The target is a bacterial protein containing an SCP2 domain.

Target sequence: MSLQILTDRITSILGTDSGLDATIKFKTDEGYVFIDSKVVPHTISNLDEDAECTFDVSVKNALKLLEGDLNPMMALMTGKLKIEGDMGVAMTIAKRFGGK

The site includes helical residues such as P72, M73, L76, M87, M91 and K95, a strand at K82 to E84, and a loop at G85 and D86. The binder is a 125-residue nanobody that meets this surface with all three CDR loops.

Starting binder: QVQLQESGGGLVQAGGSLRLSCTTSGFTSPYYLDSWFRQAPGEEREFVGEIESNNGRTRYADSVKGRFTISRDNAKNTFYLQMNSLKTEDTAVYYCAREDVLLALSGNPDYLEPWGQGTQVTVSS

The predicted pose of the binder on its target:
């Protein structure tokens, strides 16, 4: 799995104005996906910037989570997912995009 | 699933203080928000404040900011609402709640536990 595939998938899911109003980072085994959804159009980069909410997860498992092929609770229990930062931001993301 | 029980309500004079407790039991992931809401008669339920599980960061409604403080004691499975400088408009039934981030990410509707019975706070002038 490549970081570019993950980056493109996140870009497609969020669009240019998701309404999230947050900074989000995926910290992966292949690099970073940083999202600034506080601006329109949203900016997405592969730079390691400070974010309000960080998902620590491999590229492979991030793609599985986004496709509904990996349960988030199982990912936590097996050490495949860690969430860092603001849980209010994390909850906003979860309510918007949870359940595929 | 998690169960929540509010306690500590009562009658207090304006300008006084009161501390509410919310005792939690059962399983939850390490990723959650604990919050307080209140509802006065004939009004909609109103957000009071929250404390997040990771960093303990708190957020408050403007109407209570600077007067109310949320804290947590993990050893007792309890979080608190410390209410200072109470006003008659703070009179309400107070409820605690927990939201689980991972259940919400999974699309599970049980990520928010049902409201408990609440605890009455009455502030007299």
């Amino acid at each position: 799995m490549s970081l570019q595939i993950l980056t493109d998938r996140i870009t497609s899911i969020l669009g240019t104005d998701s309404g999230l109003d947050a900074t989000i980072k995926f910290k992966t085994d292949e690099g970073y996906v940083f999202i600034d959804s506080k601006v329109v159009p949203h900016t997405i980069s592969n730079l390691d910037e400070d974010a309000e909410c960080t998902f620590d997860v491999s590229v492979k498992n991030a793609l599985k989570l986004l496709e509904g092929d990996l349960n988030p609770m199982m990912a936590l229990m097996t050490g495949k997912l860690k969430i860092e930062g603001d849980m209010g931001v994390a909850m906003t993301i979860a309510k918007r995009f949870g359940g595929k | 699933q998690v169960q929540l029980q509010e306690s500590g309500g009562g009658l207090v004079q304006a300008g006084g203080s009161l501390r509410l407790s919310c005792t939690t039991s059962g399983f939850t992931s390490p990723y959650y928000l604990d919050s307080w809401f209140r509802q006065a008669p004939g009004e909609e339920r109103e957000f009071v404040g929250e404390i997040e599980s990771n960093n303990g960061r708190t957020r408050y409604a403007d109407s209570v900011k600077g007067r109310f403080t949320i804290s947590r004691d993990n050893a007792k499975n309890t979080f608190y609402l410390q209410m200072n400088s109470l006003k008659t408009e703070d009179t309400a039934v107070y409820y605690c709640a927990r939201e689980d981030v991972l259940l919400a990410l999974s699309g599970n509707p049980d990520y928010l536990e049902p409201w408990g019975q609440g605890t009455q706070v009455t502030v007299s002038s």

Numbering runs sequentially along each chain, not by an antibody scheme. Structures and outcomes alike are a prediction model's plausible guesses, and none is measured. Each trial mutates the best design so far and is compared with it.

Given Y31->R in CDR1, the model expects greatly diminished binding. The tyrosine rests against target L76, K82, I83 and M87 and hydrogen-bonds to the I83 backbone. With arginine, the binder cannot be placed reliably, perhaps because a charge is poorly suited to this largely nonpolar patch. The tyrosine stays.

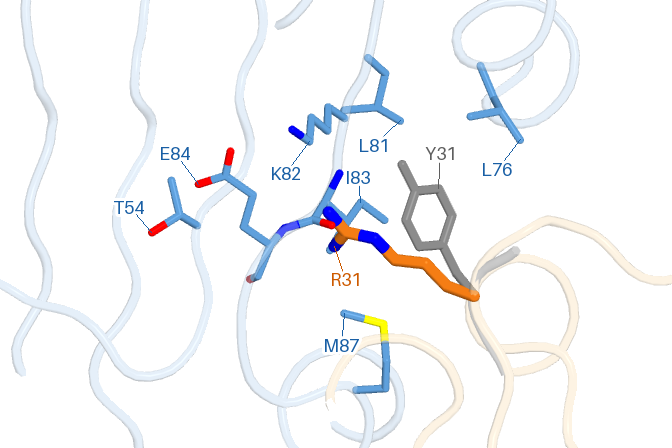
Y31->R laid onto the earlier pose near target L76, K82, I83 and M87, with the old side chain gray, the new one orange and target residues blue. Throughout, dashed lines are the polar contacts of just the one model drawn; some don't hold up in repeat predictions, and the text doesn't count them.

The E52->H variant, in CDR2, is predicted to bind more strongly than the best design so far. The glutamate touches target D86 and M87, putting two negative charges close together, while histidine touches only M87. Relief of that repulsion is the likely benefit, and H52 is carried forward.

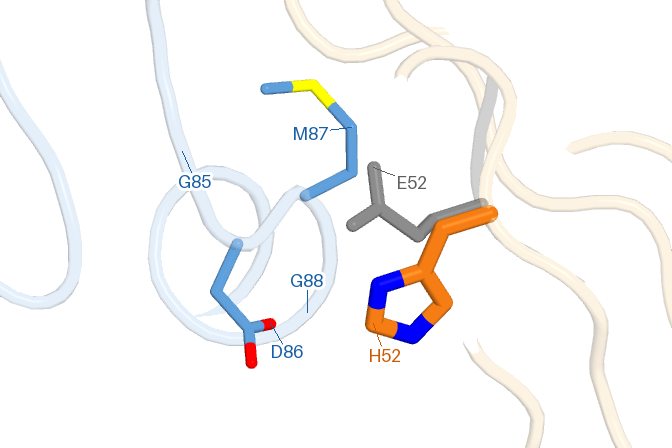
E52->H beside target G85, D86, M87 and G88.

Upon L103->D and E113->A in CDR3, the complex is predicted to form more readily. The leucine lies against target M73, whereas aspartate has no lasting partner, and position 113 has none before or after. Nearby, binder A104 shifts from target M91 to K95. These contacts do not explain the gain, and neither mutation can be credited alone. Both are kept.

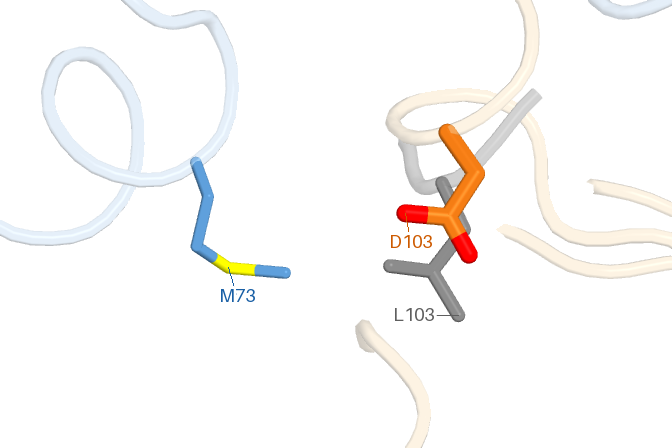
L103->D near target M73.

Given L33->E in CDR1 and G107->N in CDR3, the model expects much weaker binding. The leucine covers target M87, G88 and M91. Glutamate keeps M91 and hydrogen-bonds to the G88 backbone but gives up M87. Position 107 only grazes target G98 in either form. A charge among methionines may be the cost, though the two mutations are not separated. Neither is kept.

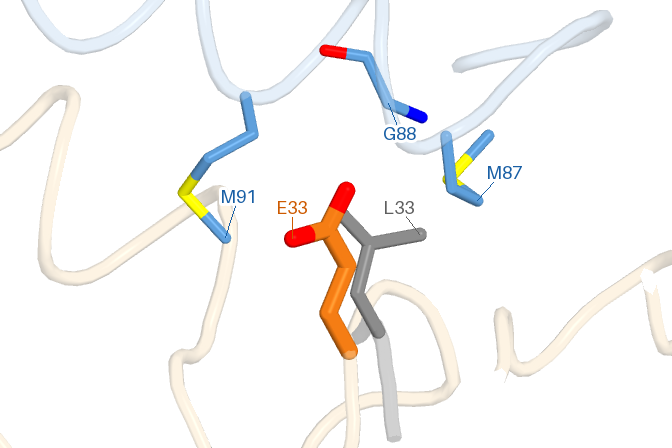
L33->E beside target M87, G88 and M91.

In the prediction, the S53->T variant seems to bind less strongly. Either residue at this CDR2 position only brushes target M87, but the neighboring binder H52 trades its packing against M87 for a hydrogen bond to target D86. The extra methyl group may act indirectly, by nudging the loop. Serine stays.

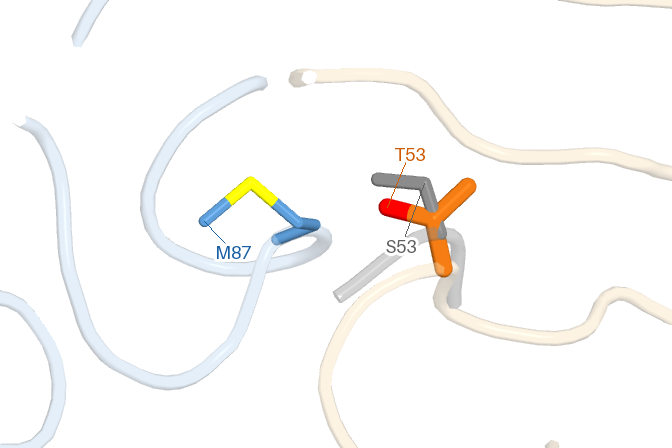
S53->T near target M87.

Upon L102->F in CDR3, the modelled complex forms far less readily. Leucine fits against target P72, M73 and L76, while phenylalanine leaves P72 and reaches M77. Meanwhile, binder F27 and S29 lose target M73, and binder P30 loses target L76. The ring is still hydrophobic, but it appears to displace CDR1 from a surface the two loops share. Leucine is retained.

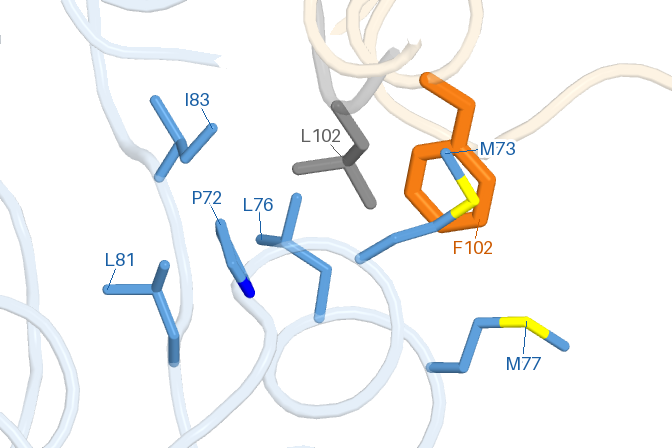
L102->F among target P72, M73, L76 and M77.

Given A104->L in CDR3, expected binding falls sharply. Alanine sits against target A94 and K95, and leucine against M91 and K95. Binder F27, S29 and P30 again lose their hold on target M73 and L76, suggesting that extra bulk against this helix shifts the whole binder. Alanine stays.

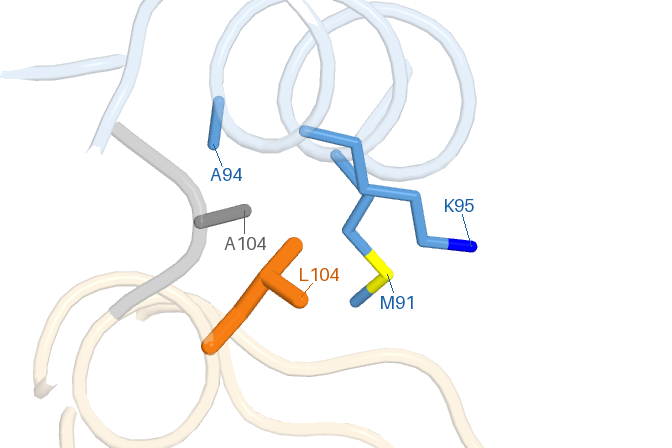
A104->L against target M91, A94 and K95.

The H52->S variant is predicted to bind more strongly than the best design so far. Serine preserves histidine's contact with target M87 and adds a hydrogen bond to its backbone. Binder N54 gains a hydrogen bond to the target I83 backbone, and binder N55 meets target G85, although binder L33 loses target M87 and M91. A small polar side chain plausibly lets CDR2 settle closer. S52 is carried forward.

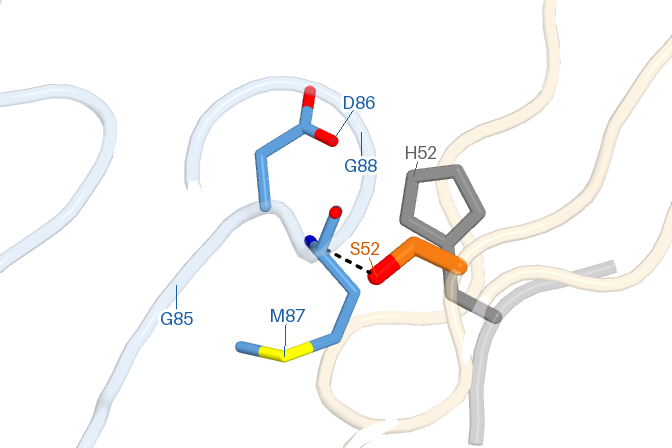
H52->S beside target G85, D86, M87 and G88.

Upon P30->E and Y31->R in CDR1, the complex is predicted to form much less readily. Beforehand, both residues touch target L76, and the tyrosine also engages I83 and M87. The variant yields no trustworthy arrangement from which to read new contacts. This resembles the result for Y31->R alone, so it says little about P30->E. Both are dropped.

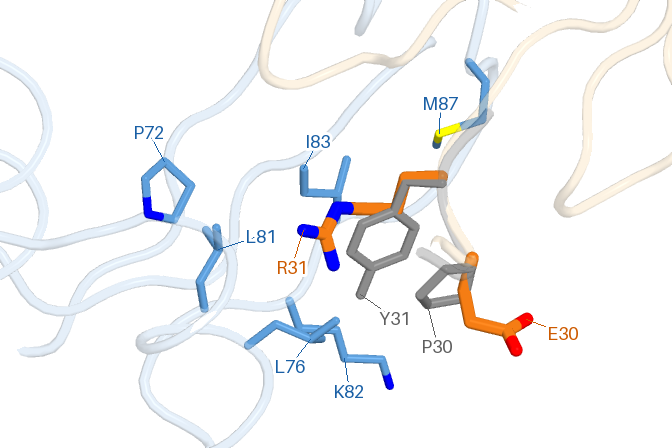
P30->E and Y31->R laid onto the earlier pose near target P72, L76, I83 and M87.

Given N55->I in CDR2 and E99->V in CDR3, the model expects far poorer binding. The asparagine touches target G85, while the glutamate lies against target M91 and forms a salt bridge with K95. The variant's position on the target is uncertain. Valine cannot make that salt bridge, which is a plausible cause, but the isoleucine may contribute too. Neither is kept.

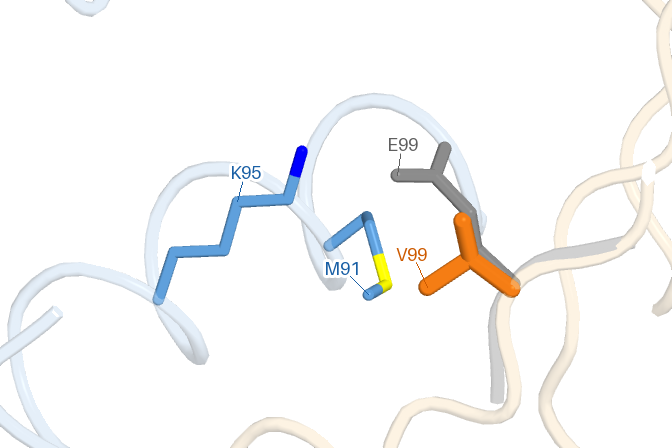
E99->V laid onto the earlier pose near target M91 and K95.

The Y111->D variant, in CDR3, seems to bind less strongly in the model. Tyrosine leans on target M91 and K95, whereas aspartate makes no persistent contact, even though its charge complements lysine. The ring's reach and broad surface probably matter more here than charge. Tyrosine is retained.

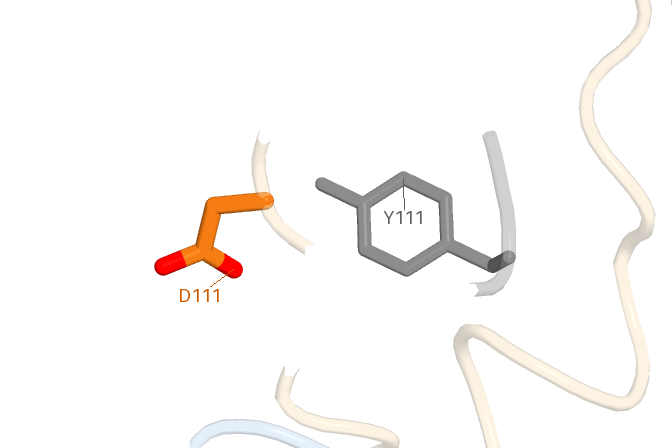
Y111->D with the old binder laid onto the new pose and no target residue close enough to be drawn.

Upon Y31->N, the predicted complex forms far less readily. Asparagine preserves the hydrogen bond to the target I83 backbone and the contact with M87, but loses tyrosine's packing against L76 and I83. Binder F27 also leaves target M73. The hydrogen bond alone thus appears insufficient without the nonpolar surface around it. The mutation is dropped.

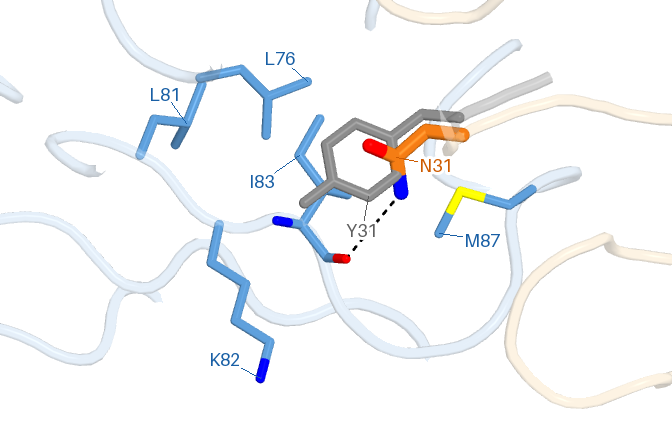
Y31->N near target L76, I83 and M87.

Given F27->V and Y31->L in CDR1, the model expects diminished binding. Valine loses phenylalanine's contact with target M73. Leucine preserves tyrosine's packing against target L76, I83 and M87, but not its hydrogen bond. The decline is milder than with asparagine, consistent with a need for hydrophobic bulk at position 31, although it cannot be divided between the two mutations. Neither is kept.

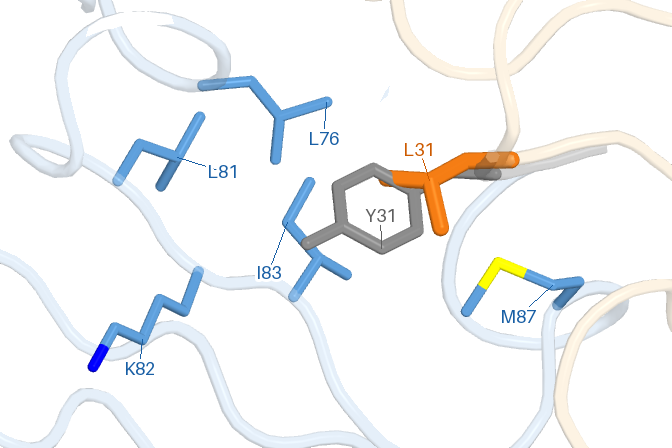
Y31->L near target L76, I83 and M87.

The A104->W variant is predicted to bind far less strongly. In the best design so far, the alanine touches target M91 and A94, whereas tryptophan touches M91 and K95. Binder F27 and P30 lose target M73 and L76, and binder Y31 loses its hydrogen bond to target I83. As with leucine, the larger side chain seems to lever CDR1 out of place. Alanine stays.

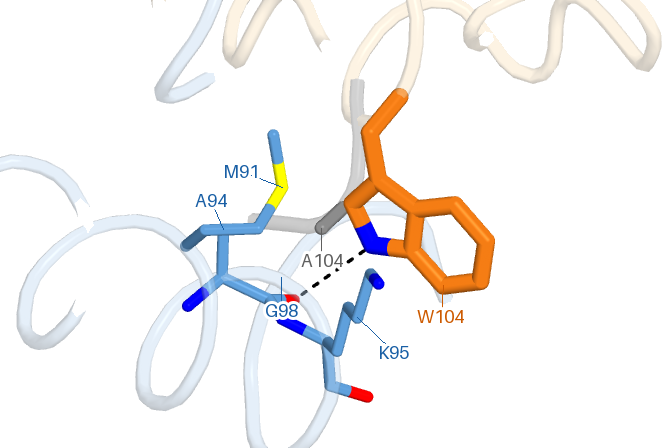
A104->W against target M91, A94, K95 and G98.

Upon A104->L, now in a binder carrying S52, the modelled complex again forms much less readily. Leucine touches target A94 and K95 in place of alanine's M91 and A94, and the same CDR1 contacts disappear as with tryptophan. The change in CDR2 apparently makes no extra room here, and alanine is retained.

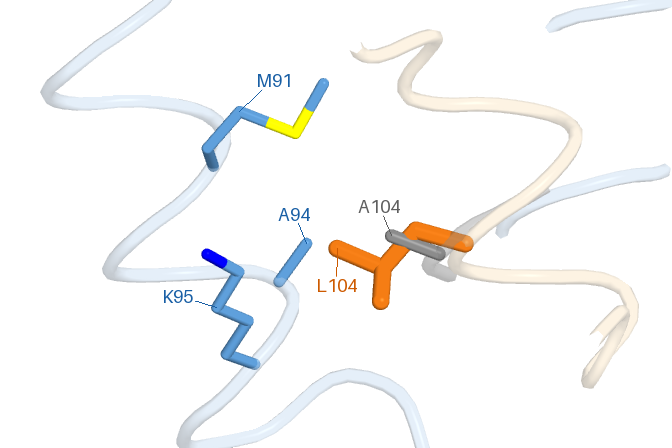
A104->L near target M91, A94 and K95, with the old binder laid onto the new pose.

Given E99->Y, the model expects greatly reduced binding. Glutamate's salt bridge with target K95 is gone, and tyrosine only skims M91, which glutamate rests against. Binder F27 and P30 also lose their contacts, and binder Y31 its hydrogen bond. Both the missing charge and the added bulk may contribute. Glutamate stays.

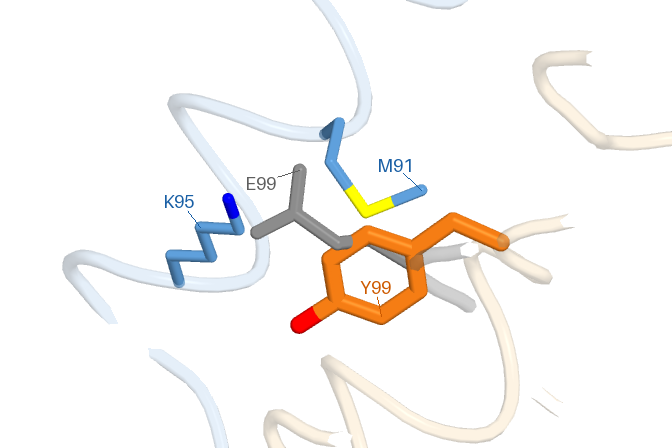
E99->Y beside target M91 and K95.

The best design overall carries E52->S, L103->D and E113->A relative to the start. It is predicted to bind far better than the starting binder, and its interface is modelled with confidence.

Final binder: QVQLQESGGGLVQAGGSLRLSCTTSGFTSPYYLDSWFRQAPGEEREFVGEISSNNGRTRYADSVKGRFTISRDNAKNTFYLQMNSLKTEDTAVYYCAREDVLDALSGNPDYLAPWGQGTQVTVSS

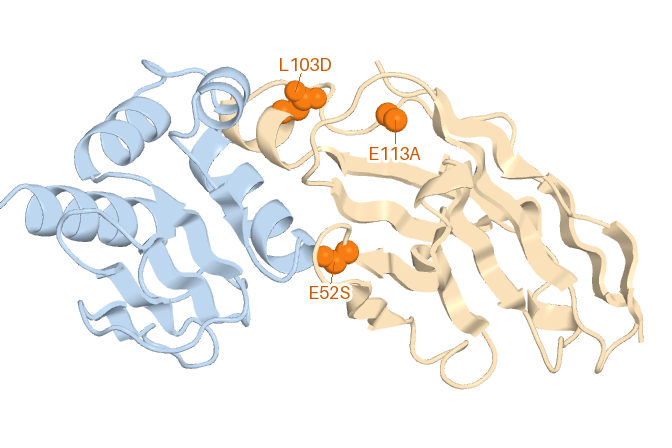
The whole final complex, with the target pale blue, the binder pale orange and the side chains that differ from the start as orange spheres.

Against this target, the predictions favor a closely fitted hydrophobic interface supported by backbone hydrogen bonds and salt bridges. In CDR1, they favor tyrosine at 31, which both covers target L76, I83 and M87 and bonds to the I83 backbone, with binder F27 and P30 resting on target M73 and L76. In CDR2, they favor a small, neutral hydrogen-bonding residue at 52, with serine ahead of histidine and histidine ahead of glutamate, and serine over threonine at 53. Binder R57 pairs with target D86, though no trial tests it.

In CDR3, the preferred residues are glutamate at 99 to pair with target K95, leucine at 102 against target P72, M73 and L76, a small alanine at 104 against target M91 and A94, and tyrosine at 111 over target M91 and K95. Aspartate at 103 and alanine at 113 are favored together, without a direct contact to explain why.

The predictions argue against an acid at binder position 52 or 111, and possibly at 33, against arginine or asparagine at 31, and against giving up the glutamate at 99. They also disfavor extra bulk at 102 or 104, where a new local contact comes with the loss of CDR1's hold on target M73 and L76.